Designing a nanobody against a Peptococcaceae core-binding domain

How can a protein grip a surface that is both greasy and charged? This site, on a core-binding (CB) domain-containing protein from Peptococcaceae, is largely helical and mixes leucines and a phenylalanine with lysines and acidic residues. A binder has to cover the nonpolar parts without stranding a charge away from water.

Target sequence: MRASYKKYPEMLVNQLLDQLSDIARQSRAGWVKTRRVRYHQVKPFIHFLGSRFRLKDIRDIQPMHVQAYIKYRLENEKVSDKTVFTDISTIRFWHRQIPMRRYLIPINKLLLGELLLNGQEFRQKW

Starting nanobody: QVQLQESGGGLVQAGGSLRLSCAASGSTSSFRLMGWYRQAPGKQREFVAISFGRVTFYAGSVKGRFTISRDNAKNTVYLQMNSLEPEDTAVYYCNVLGSRGNYWGQGTQVTVSA

Predicted complex (target, then binder):
């Protein structure tokens, strides 16, 4: 049996959610109710970052994290292609508001066009 | 378990056209992300075109000359290449992303002579 990391390590996810919550309280981007909806829509990505990548700081979100999340979402046949594009848009909405972020997320053409070039296999990453 | 059969490559003079096909077999699952990539001698493999749902994206160097299309009933993706230039010479690979990961074809050579 592999070393047991919980799917949602609560401490890291809560740490990332606290960081996002600080951004959300300071945000003036878009309408208030749109920000509220987008906050809820981005939570599964934050859980994915904490559980899959053990990320501790939202400033460290990279294109590879977004690509991995896209692949993960596509594994679920019930997630529509439109929903995946909404996921990407929601991630971009919050990411561009992170102060001192260390990486840029490229436009969809590059993000999706290069998604498969790294050759990463899905089935063994869990 | 999934096998990709690429075809349609060959030698063509500049200005000519080729149509590449990539048929996926060994699974009844539809593929949601399908695409074409190429690798020229001495260069890294690069993005050419992808189809994701109803949306398509093209590398800038091929936009307007190449068209990606798909036939979901046959699990086949096509690349229509028009106005070919010697710089398009490369091995062309198809790639599909399924629920168990991505699959690459073996590649088909496209050679465009002046």
């Amino acid at each position: 049996m592999r070393a047991s990391y919980k799917k949602y390590p609560e401490m890291l996810v809560n740490q990332l959610l606290d960081q996002l919550s600080d951004i959300a309280r300071q945000s003036r981007a878009g309408w208030v109710k749109t920000r509220r909806v987008r906050y809820h829509q981005v939570k599964p990505f934050i859980h994915f970052l904490g559980s899959r990548f053990r990320l501790k700081d939202i400033r460290d979100i990279q294109p590879m994290h977004v690509q991995a999340y896209i692949k993960y979402r596509l594994e679920n046949e019930k997630v529509s292609d439109k929903t995946v594009f909404t996921d990407i848009s929601t991630i971009r909405f919050w990411h561009r508001q992170i102060p001192m972020r260390r990486y840029l997320i490229p436009i969809n053409k590059l993000l999706l066009g290069e998604l498969l070039l790294n050759g990463q296999e899905f089935r063994q990453k869990w | 378990q999934v096998q990709l059969q690429e075809s349609g490559g060959g030698l063509v003079q500049a200005g000519g056209s080729l149509r590449l096909s990539c048929a996926a077999s060994g699974s009844t699952s539809s593929f949601r992300l399908m695409g074409w990539y190429r690798q020229a001698p001495g260069k890294q493999r690069e993005f050419v075109a992808i189809s994701f749902g109803r949306v398509t994206f093209y590398a800038g160097s091929v936009k307007g000359r190449f068209t990606i299309s798909r036939d979901n009933a046959k699990n086949t993706v096509y690349l229509q290449m028009n106005s070919l230039e010697p710089e398009d010479t490369a091995v062309y690979y198809c790639n599909v992303l399924g629920s168990r990961g991505n699959y690459w074809g073996q590649g088909t050579q496209v050679t465009v002579s002046a």

All structures and outcomes here come from computation, not from experiment. Residues are numbered sequentially along each chain, not by an antibody scheme. Each trial alters the working design, the best so far, and is compared with it.

1. Problem: Binder Arg32, in CDR1, forms a salt bridge with target Asp81 and hydrogen bonds to the backbone of Leu74, Asn76 and Val79. Does changing arginine 32 to asparagine strengthen the predicted hold? Solution: No, it stays roughly where it was, and arginine remains. Asparagine keeps only the Val79 bond and packing against Leu74. New contacts from binder Leu97 and Ser99 may make up the difference.

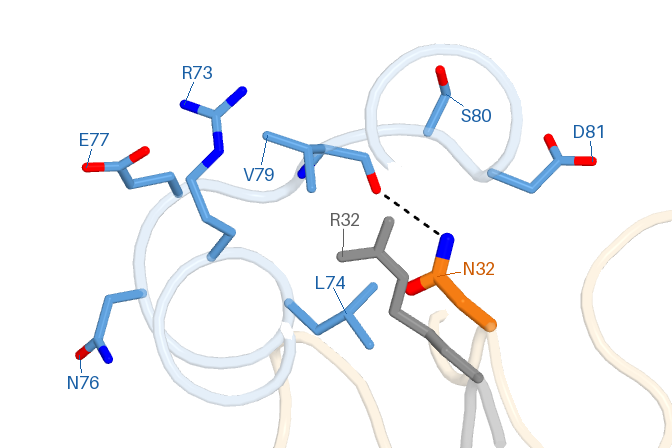
Arginine 32 to asparagine near target Leu74, Val79 and Asp81, with the old side chain gray, the new one orange and target residues blue. Throughout, dashed lines are the polar contacts of just the one model drawn; the text counts only contacts that most of the models share.

2. Problem: Binder Phe57, in CDR2, rests against target Phe85, Asn108, Lys109 and Leu112. Would changing phenylalanine 57 to arginine make modelled binding weaker or stronger? Solution: Much weaker, most likely, so phenylalanine stays. The variant cannot be placed reliably on the target. Arginine probably fits the nonpolar patch poorly and brings a like charge close to Lys109.

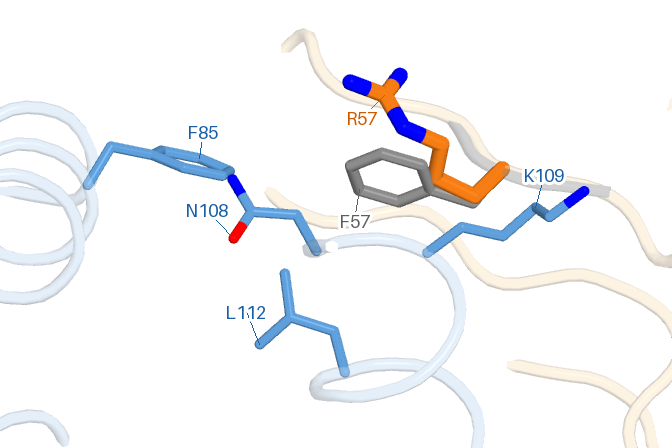
Phenylalanine 57 to arginine, overlaid on the working design's pose, with target Phe85, Asn108, Lys109 and Leu112.

3. Problem: Binder Leu97, in CDR3, touches target Lys71 and Leu116. Is changing leucine 97 to glutamine expected to increase affinity? Solution: No, little change is expected, and leucine stays. Glutamine keeps Lys71 and trades Leu116 for Leu74, suggesting that this position can accept a polar group.

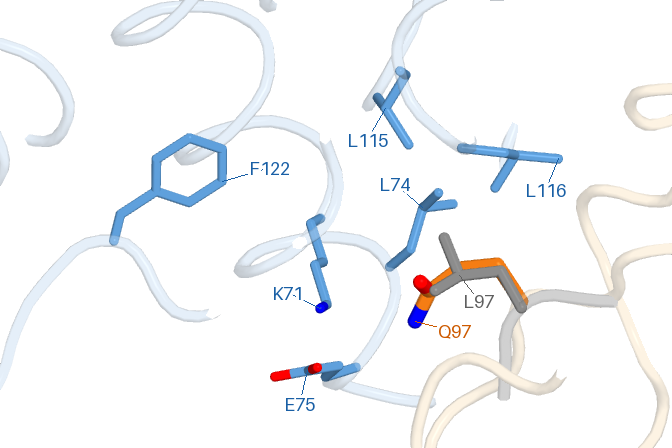
Leucine 97 to glutamine among target Lys71, Leu74 and Leu116.

4. Problem: Binder Ser99, in CDR3, only grazes target Glu75 and Glu77. Is predicted binding tighter or looser after changing serine 99 to glycine? Solution: Neither, really, so serine remains. Glycine still brushes Glu75, and the hydroxyl apparently contributes little at this stage.

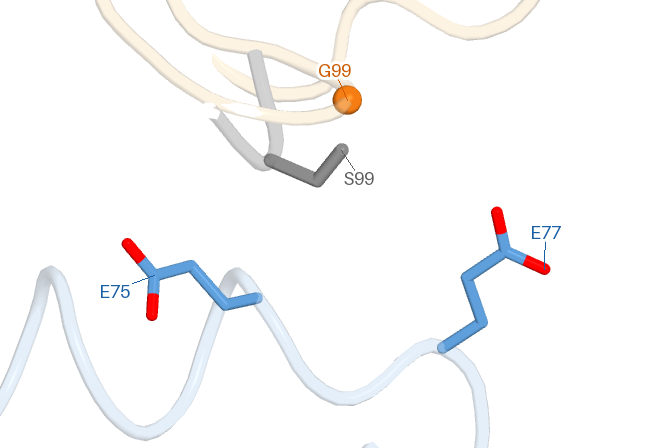
Serine 99 to glycine beside target Glu75 and Glu77.

5. Problem: Binder Val55, in CDR2, leans on target Phe85. Is the computed effect of changing valine 55 to lysine positive, negative or null for affinity? Solution: Positive, and Lys55 joins the working design. It touches the same Phe85, so the contacts alone do not explain the gain. Its hydrocarbon stem may cover the ring while its charged tip stays in water.

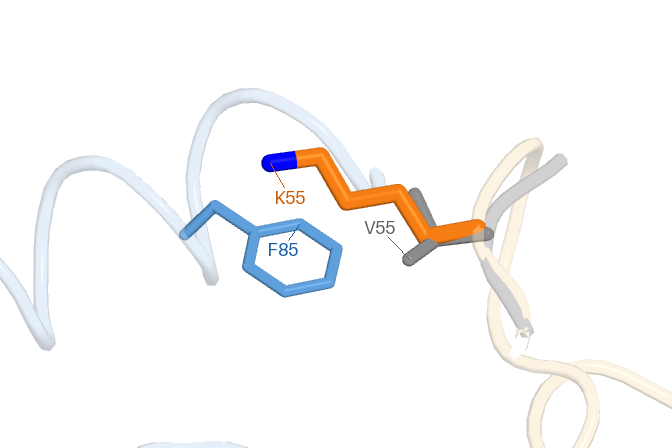
Valine 55 to lysine next to target Phe85.

6. Problem: Binder Asn95, at the start of CDR3, sits against target Leu116. Which way does predicted affinity move on changing asparagine 95 to valine? Solution: Upward, and Val95 is carried forward. Valine also meets Leu116, and a nonpolar side chain probably suits that leucine better than an amide does. Elsewhere, binder Leu97 shifts to target Leu115, and binder Tyr58 and Ser99 gain backbone hydrogen bonds to target Lys109 and Lys71, respectively.

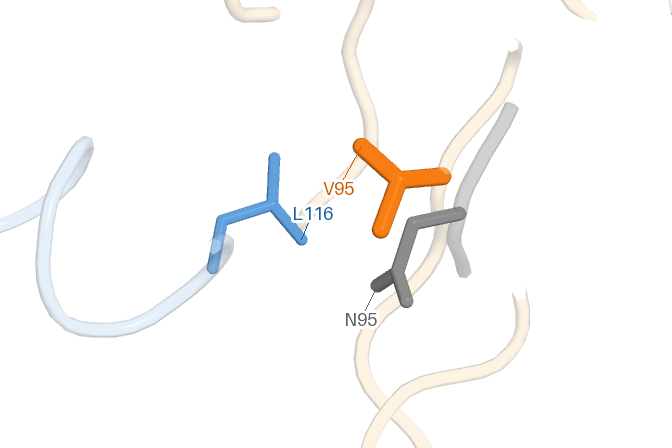
Asparagine 95 to valine next to target Leu116.

7. Problem: Binder Arg32 holds its salt bridge and backbone bonds, while Ile50, in CDR2, touches target Leu112. Does changing arginine 32 to histidine and isoleucine 50 to glutamate strengthen the modelled hold? Solution: No, it gets far weaker, and both are dropped. No credible binding arrangement emerges. Since position 32 tolerated asparagine, a charge buried against Leu112 is the likelier cause, though neither substitution is tested alone.

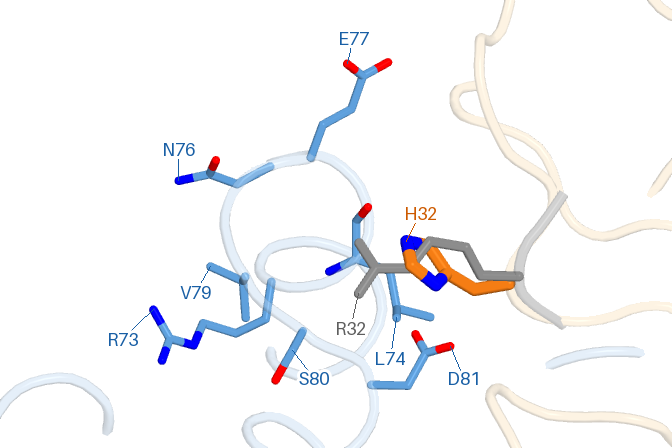
Arginine 32 to histidine, overlaid on the working design's pose, near target Leu74, Asn76, Val79 and Asp81.

8. Problem: Binder Phe57 still spans target Phe85, Asn108, Lys109 and Leu112. Would changing phenylalanine 57 to valine make predicted binding weaker or stronger? Solution: Far weaker, most likely, and the ring is retained. Valine reaches only Lys109. Being nonpolar is apparently not enough here, as the side chain must also be large enough to bridge the patch.

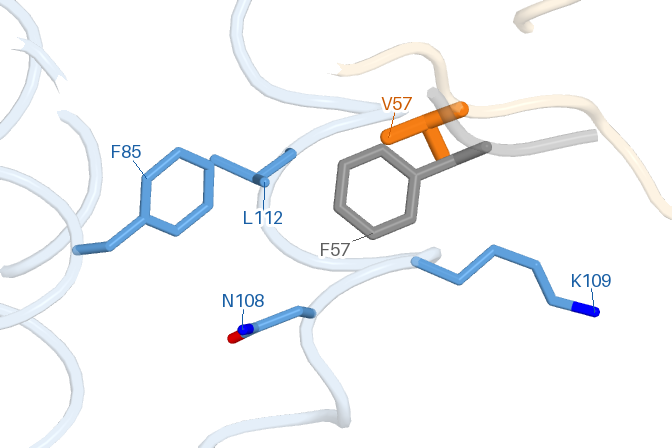
Phenylalanine 57 to valine facing target Phe85, Asn108, Lys109 and Leu112.

9. Problem: Binder Tyr58, in CDR2, hydrogen bonds through its backbone to target Lys109. Is changing tyrosine 58 to aspartate expected to increase affinity? Solution: No, it is expected to stay about level, so tyrosine remains. Aspartate makes the same bond, which plausibly explains why the side chain matters little.

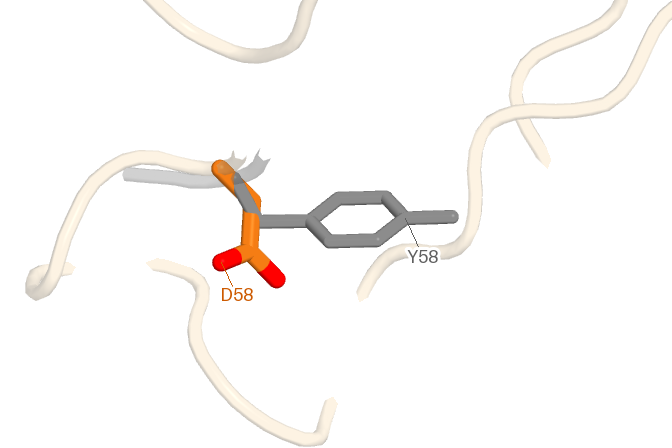
Tyrosine 58 to aspartate, with no target residue near enough to be drawn.

10. Problem: Binder Leu33, in CDR1, contacts target Leu115 and Leu116, and binder Lys55 lies on target Phe85. Is modelled binding tighter or looser after changing leucine 33 to phenylalanine and lysine 55 to valine? Solution: Looser, and neither is kept. Phe33 adds target Leu112 and Val55 still meets Phe85, but binder Phe57 loses its own contact with Phe85. Undoing the gain of trial 5 could account for the decline, so the ring at 33 cannot be judged separately.

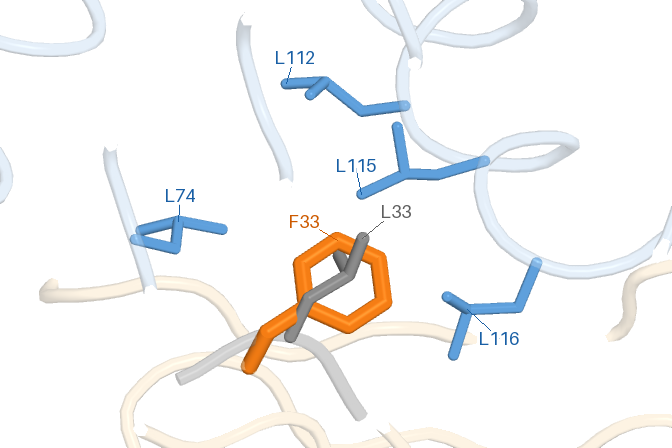
Leucine 33 to phenylalanine among target Leu112, Leu115 and Leu116.

11. Problem: Binder Leu33 again touches target Leu115 and Leu116, while binder Asn102, in CDR3, hydrogen bonds to the Leu116 backbone. Is the predicted effect of changing leucine 33 to methionine and asparagine 102 to histidine positive, negative or null? Solution: Positive, and both enter the working design. Met33 lies across Leu112 and Leu116. His102 keeps the backbone bond and adds target Asn118 and Gly119, while binder Ser99 now hydrogen bonds to target Glu77. A flexible chain and a broader polar ring may fit better, but the credit cannot be divided.

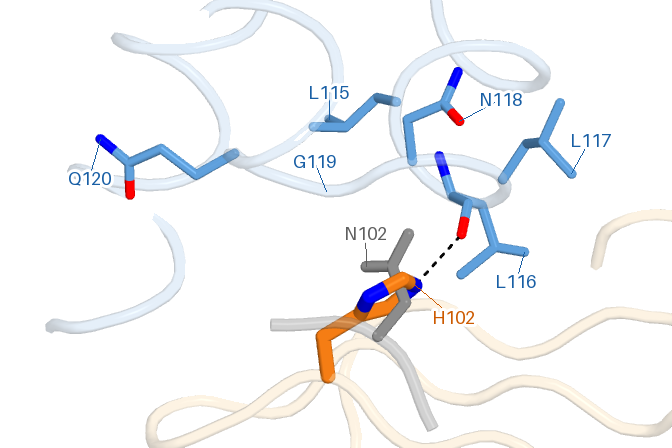
Asparagine 102 to histidine beside target Leu116, Asn118 and Gly119.

12. Problem: Binder Ile50 now touches target Leu112 and Leu116, and binder His102 reaches Leu116, Asn118 and Gly119. Which way does computed affinity move on changing isoleucine 50 to valine and histidine 102 to asparagine? Solution: Downward, so the working design stands. Val50 loses Leu112, Asn102 loses Asn118, and binder Ser99 lets go of target Glu75 and Glu77. Both smaller side chains cover less surface, and either could be responsible.

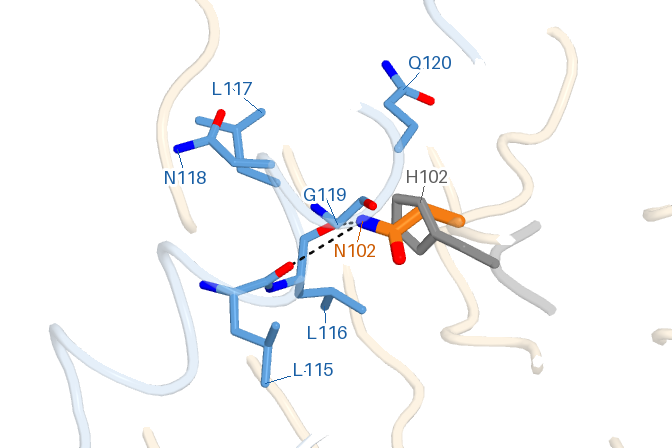
Histidine 102 to asparagine beside target Leu116, Asn118 and Gly119.

13. Problem: With Met33 and His102 in place, binder Phe57 retains target Phe85, Asn108, Lys109 and Leu112. Does changing phenylalanine 57 to valine strengthen the predicted hold in this setting? Solution: No, it again becomes far weaker, and valine is discarded. Only the Lys109 contact survives, and binder Met33 also loses Leu112. Gains elsewhere seem unable to stand in for the ring.

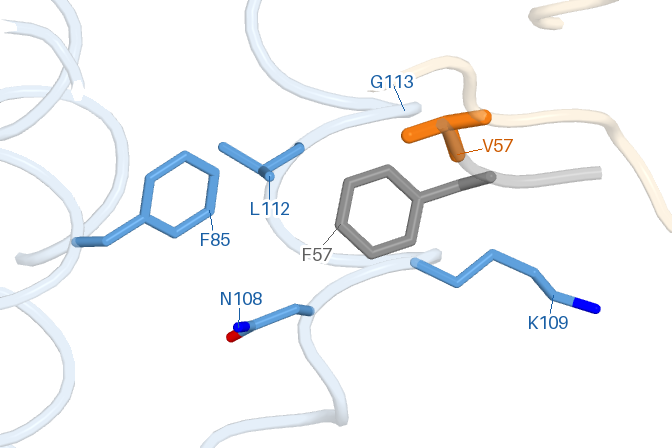
Phenylalanine 57 to valine near target Phe85, Lys109, Leu112 and Gly113.

14. Problem: Binder Phe52, in CDR2, nestles among target Leu74, Asp81, Val84, Phe85 and Leu112. Would changing phenylalanine 52 to glycine make modelled binding weaker or stronger? Solution: Much weaker, most likely, so Phe52 stays. The model finds no dependable placement. Removing the ring probably empties a largely nonpolar hollow, and glycine may also loosen the loop.

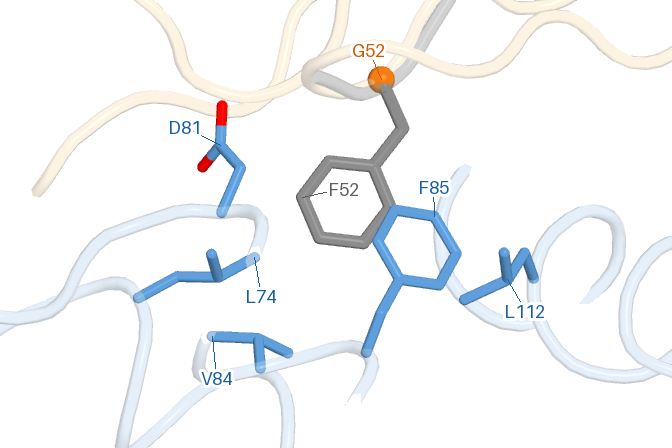
Phenylalanine 52 to glycine, overlaid on the working design's pose, among target Leu74, Asp81, Val84, Phe85 and Leu112.

15. Problem: Binder Phe57 covers the patch around target Phe85 and Leu112, while binder Ser99 touches target Glu75 and bonds to Glu77. Is changing phenylalanine 57 to asparagine and serine 99 to threonine expected to increase affinity? Solution: No, a large decrease is expected, and both are set aside. The position of the binder becomes uncertain. Losing the ring is probably enough, given the other substitutions at 57, but threonine may contribute too.

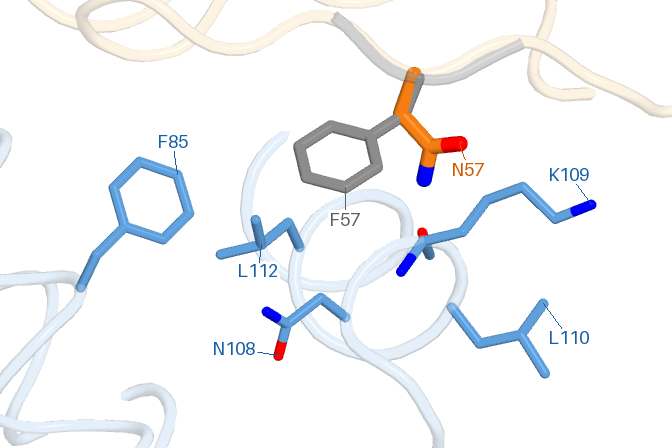
Phenylalanine 57 to asparagine, overlaid on the working design's pose, with target Phe85, Asn108, Lys109 and Leu112.

16. Problem: Binder Gly53, in CDR2, makes only glancing contact with target Asp81. Is predicted binding tighter or looser after changing glycine 53 to methionine? Solution: Much looser, and glycine remains. Methionine presses on target Asp81, Lys82 and Phe85, so added contact is no guarantee of a better fit. It may crowd the charged residues, or the loop may need a backbone shape that glycine adopts more easily.

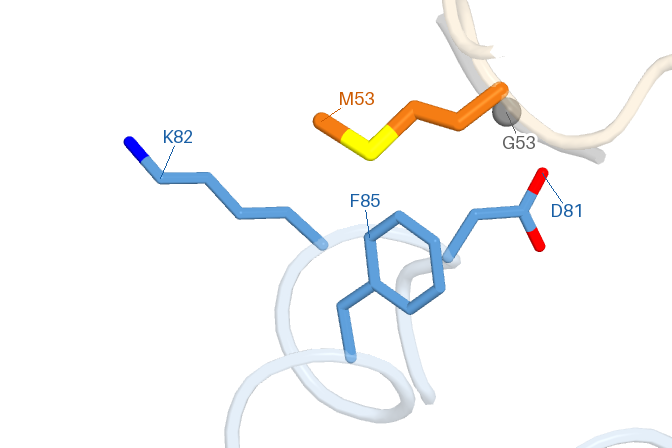
Glycine 53 to methionine against target Asp81, Lys82 and Phe85.

17. Problem: Binder Ser30, in CDR1, makes a backbone hydrogen bond to target Glu77. Is the computed effect of changing serine 30 to lysine positive, negative or null? Solution: Null, or nearly so, and serine stays. Lysine keeps the bond and lies against Glu77 without forming a salt bridge. Water probably screens the opposite charges.

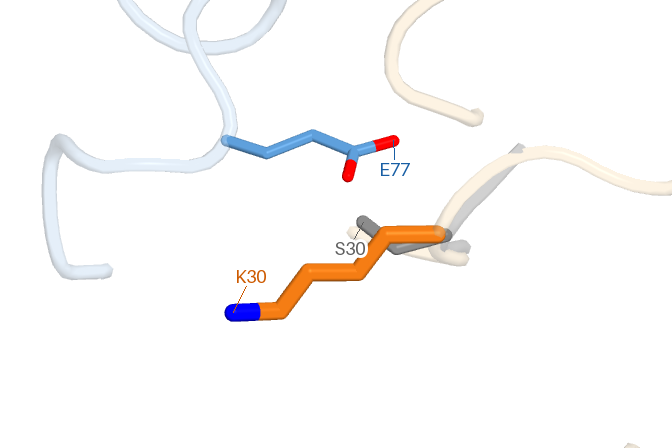
Serine 30 to lysine beside target Glu77.

18. Problem: Binder Ser99 sits against target Glu75 and Glu77, hydrogen bonding to the latter. Which way does predicted affinity move on changing serine 99 to isoleucine? Solution: Sharply downward, so serine is retained. No trustworthy complex is obtained. Because glycine was tolerated earlier, greasy, branched bulk beside two glutamates seems a likelier cause than the missing hydroxyl alone.

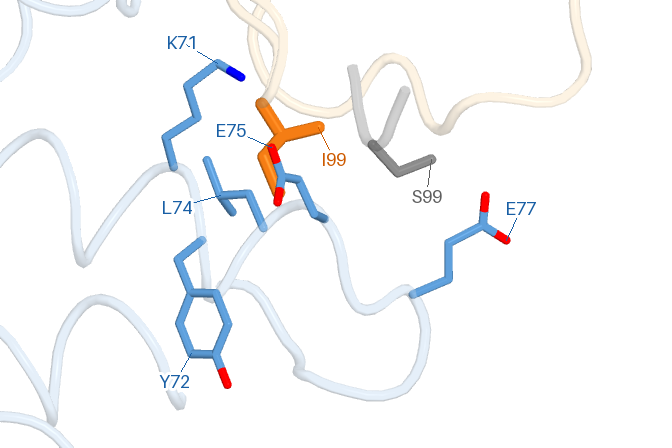
Serine 99 to isoleucine, overlaid on the working design's pose, near target Lys71, Glu75 and Glu77.

19. Problem: In CDR1, binder Ser29 just brushes target Glu77, and binder Met34 just brushes target Leu116. Does changing serine 29 to glutamate and methionine 34 to isoleucine strengthen the modelled hold? Solution: No, it stays about the same, and neither is adopted. Both new residues remain at the fringe of the interface, where they probably have little influence.

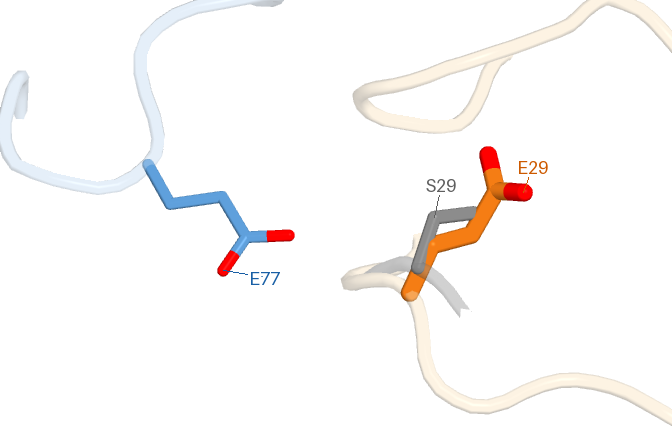
Serine 29 to glutamate near target Glu77.

The best design overall comes from trial 11 and is predicted to bind far better than the start. It carries four substitutions: leucine 33 to methionine, valine 55 to lysine, asparagine 95 to valine and asparagine 102 to histidine. Its interface is modelled with confidence.

Final nanobody: QVQLQESGGGLVQAGGSLRLSCAASGSTSSFRMMGWYRQAPGKQREFVAISFGRKTFYAGSVKGRFTISRDNAKNTVYLQMNSLEPEDTAVYYCVVLGSRGHYWGQGTQVTVSA

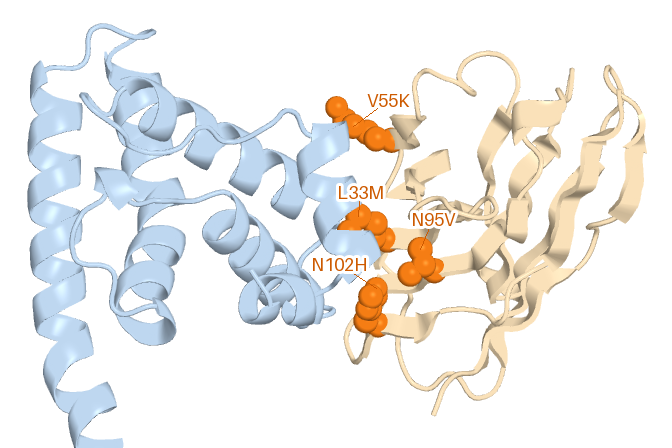
The whole final complex, with the target pale blue, the binder pale orange and side chains that differ from the start as orange spheres.

What does this target want from a binder? Above all, the predictions favor large aromatic side chains at binder positions 52 and 57, covering target Phe85 and Leu112. They also favor nonpolar packing around target Leu116, supplied by binder Met33, Ile50 and Val95, although only the valine is tested alone. Framework residues Tyr37, Phe47 and Trp104 extend the binder's interface but are never varied.

Around that core, the predictions favor lysine over valine at binder position 55, and the best design uses His102 to bond to the target backbone. Binder Arg32 makes many polar contacts, yet asparagine does about as well, and positions 29, 30, 34, 58 and 97 accept the substitutions tried. The changes to avoid are shrinking or charging the aromatic anchors, adding bulk at Gly53, putting a large nonpolar side chain at Ser99 and, probably, burying a charge at position 50.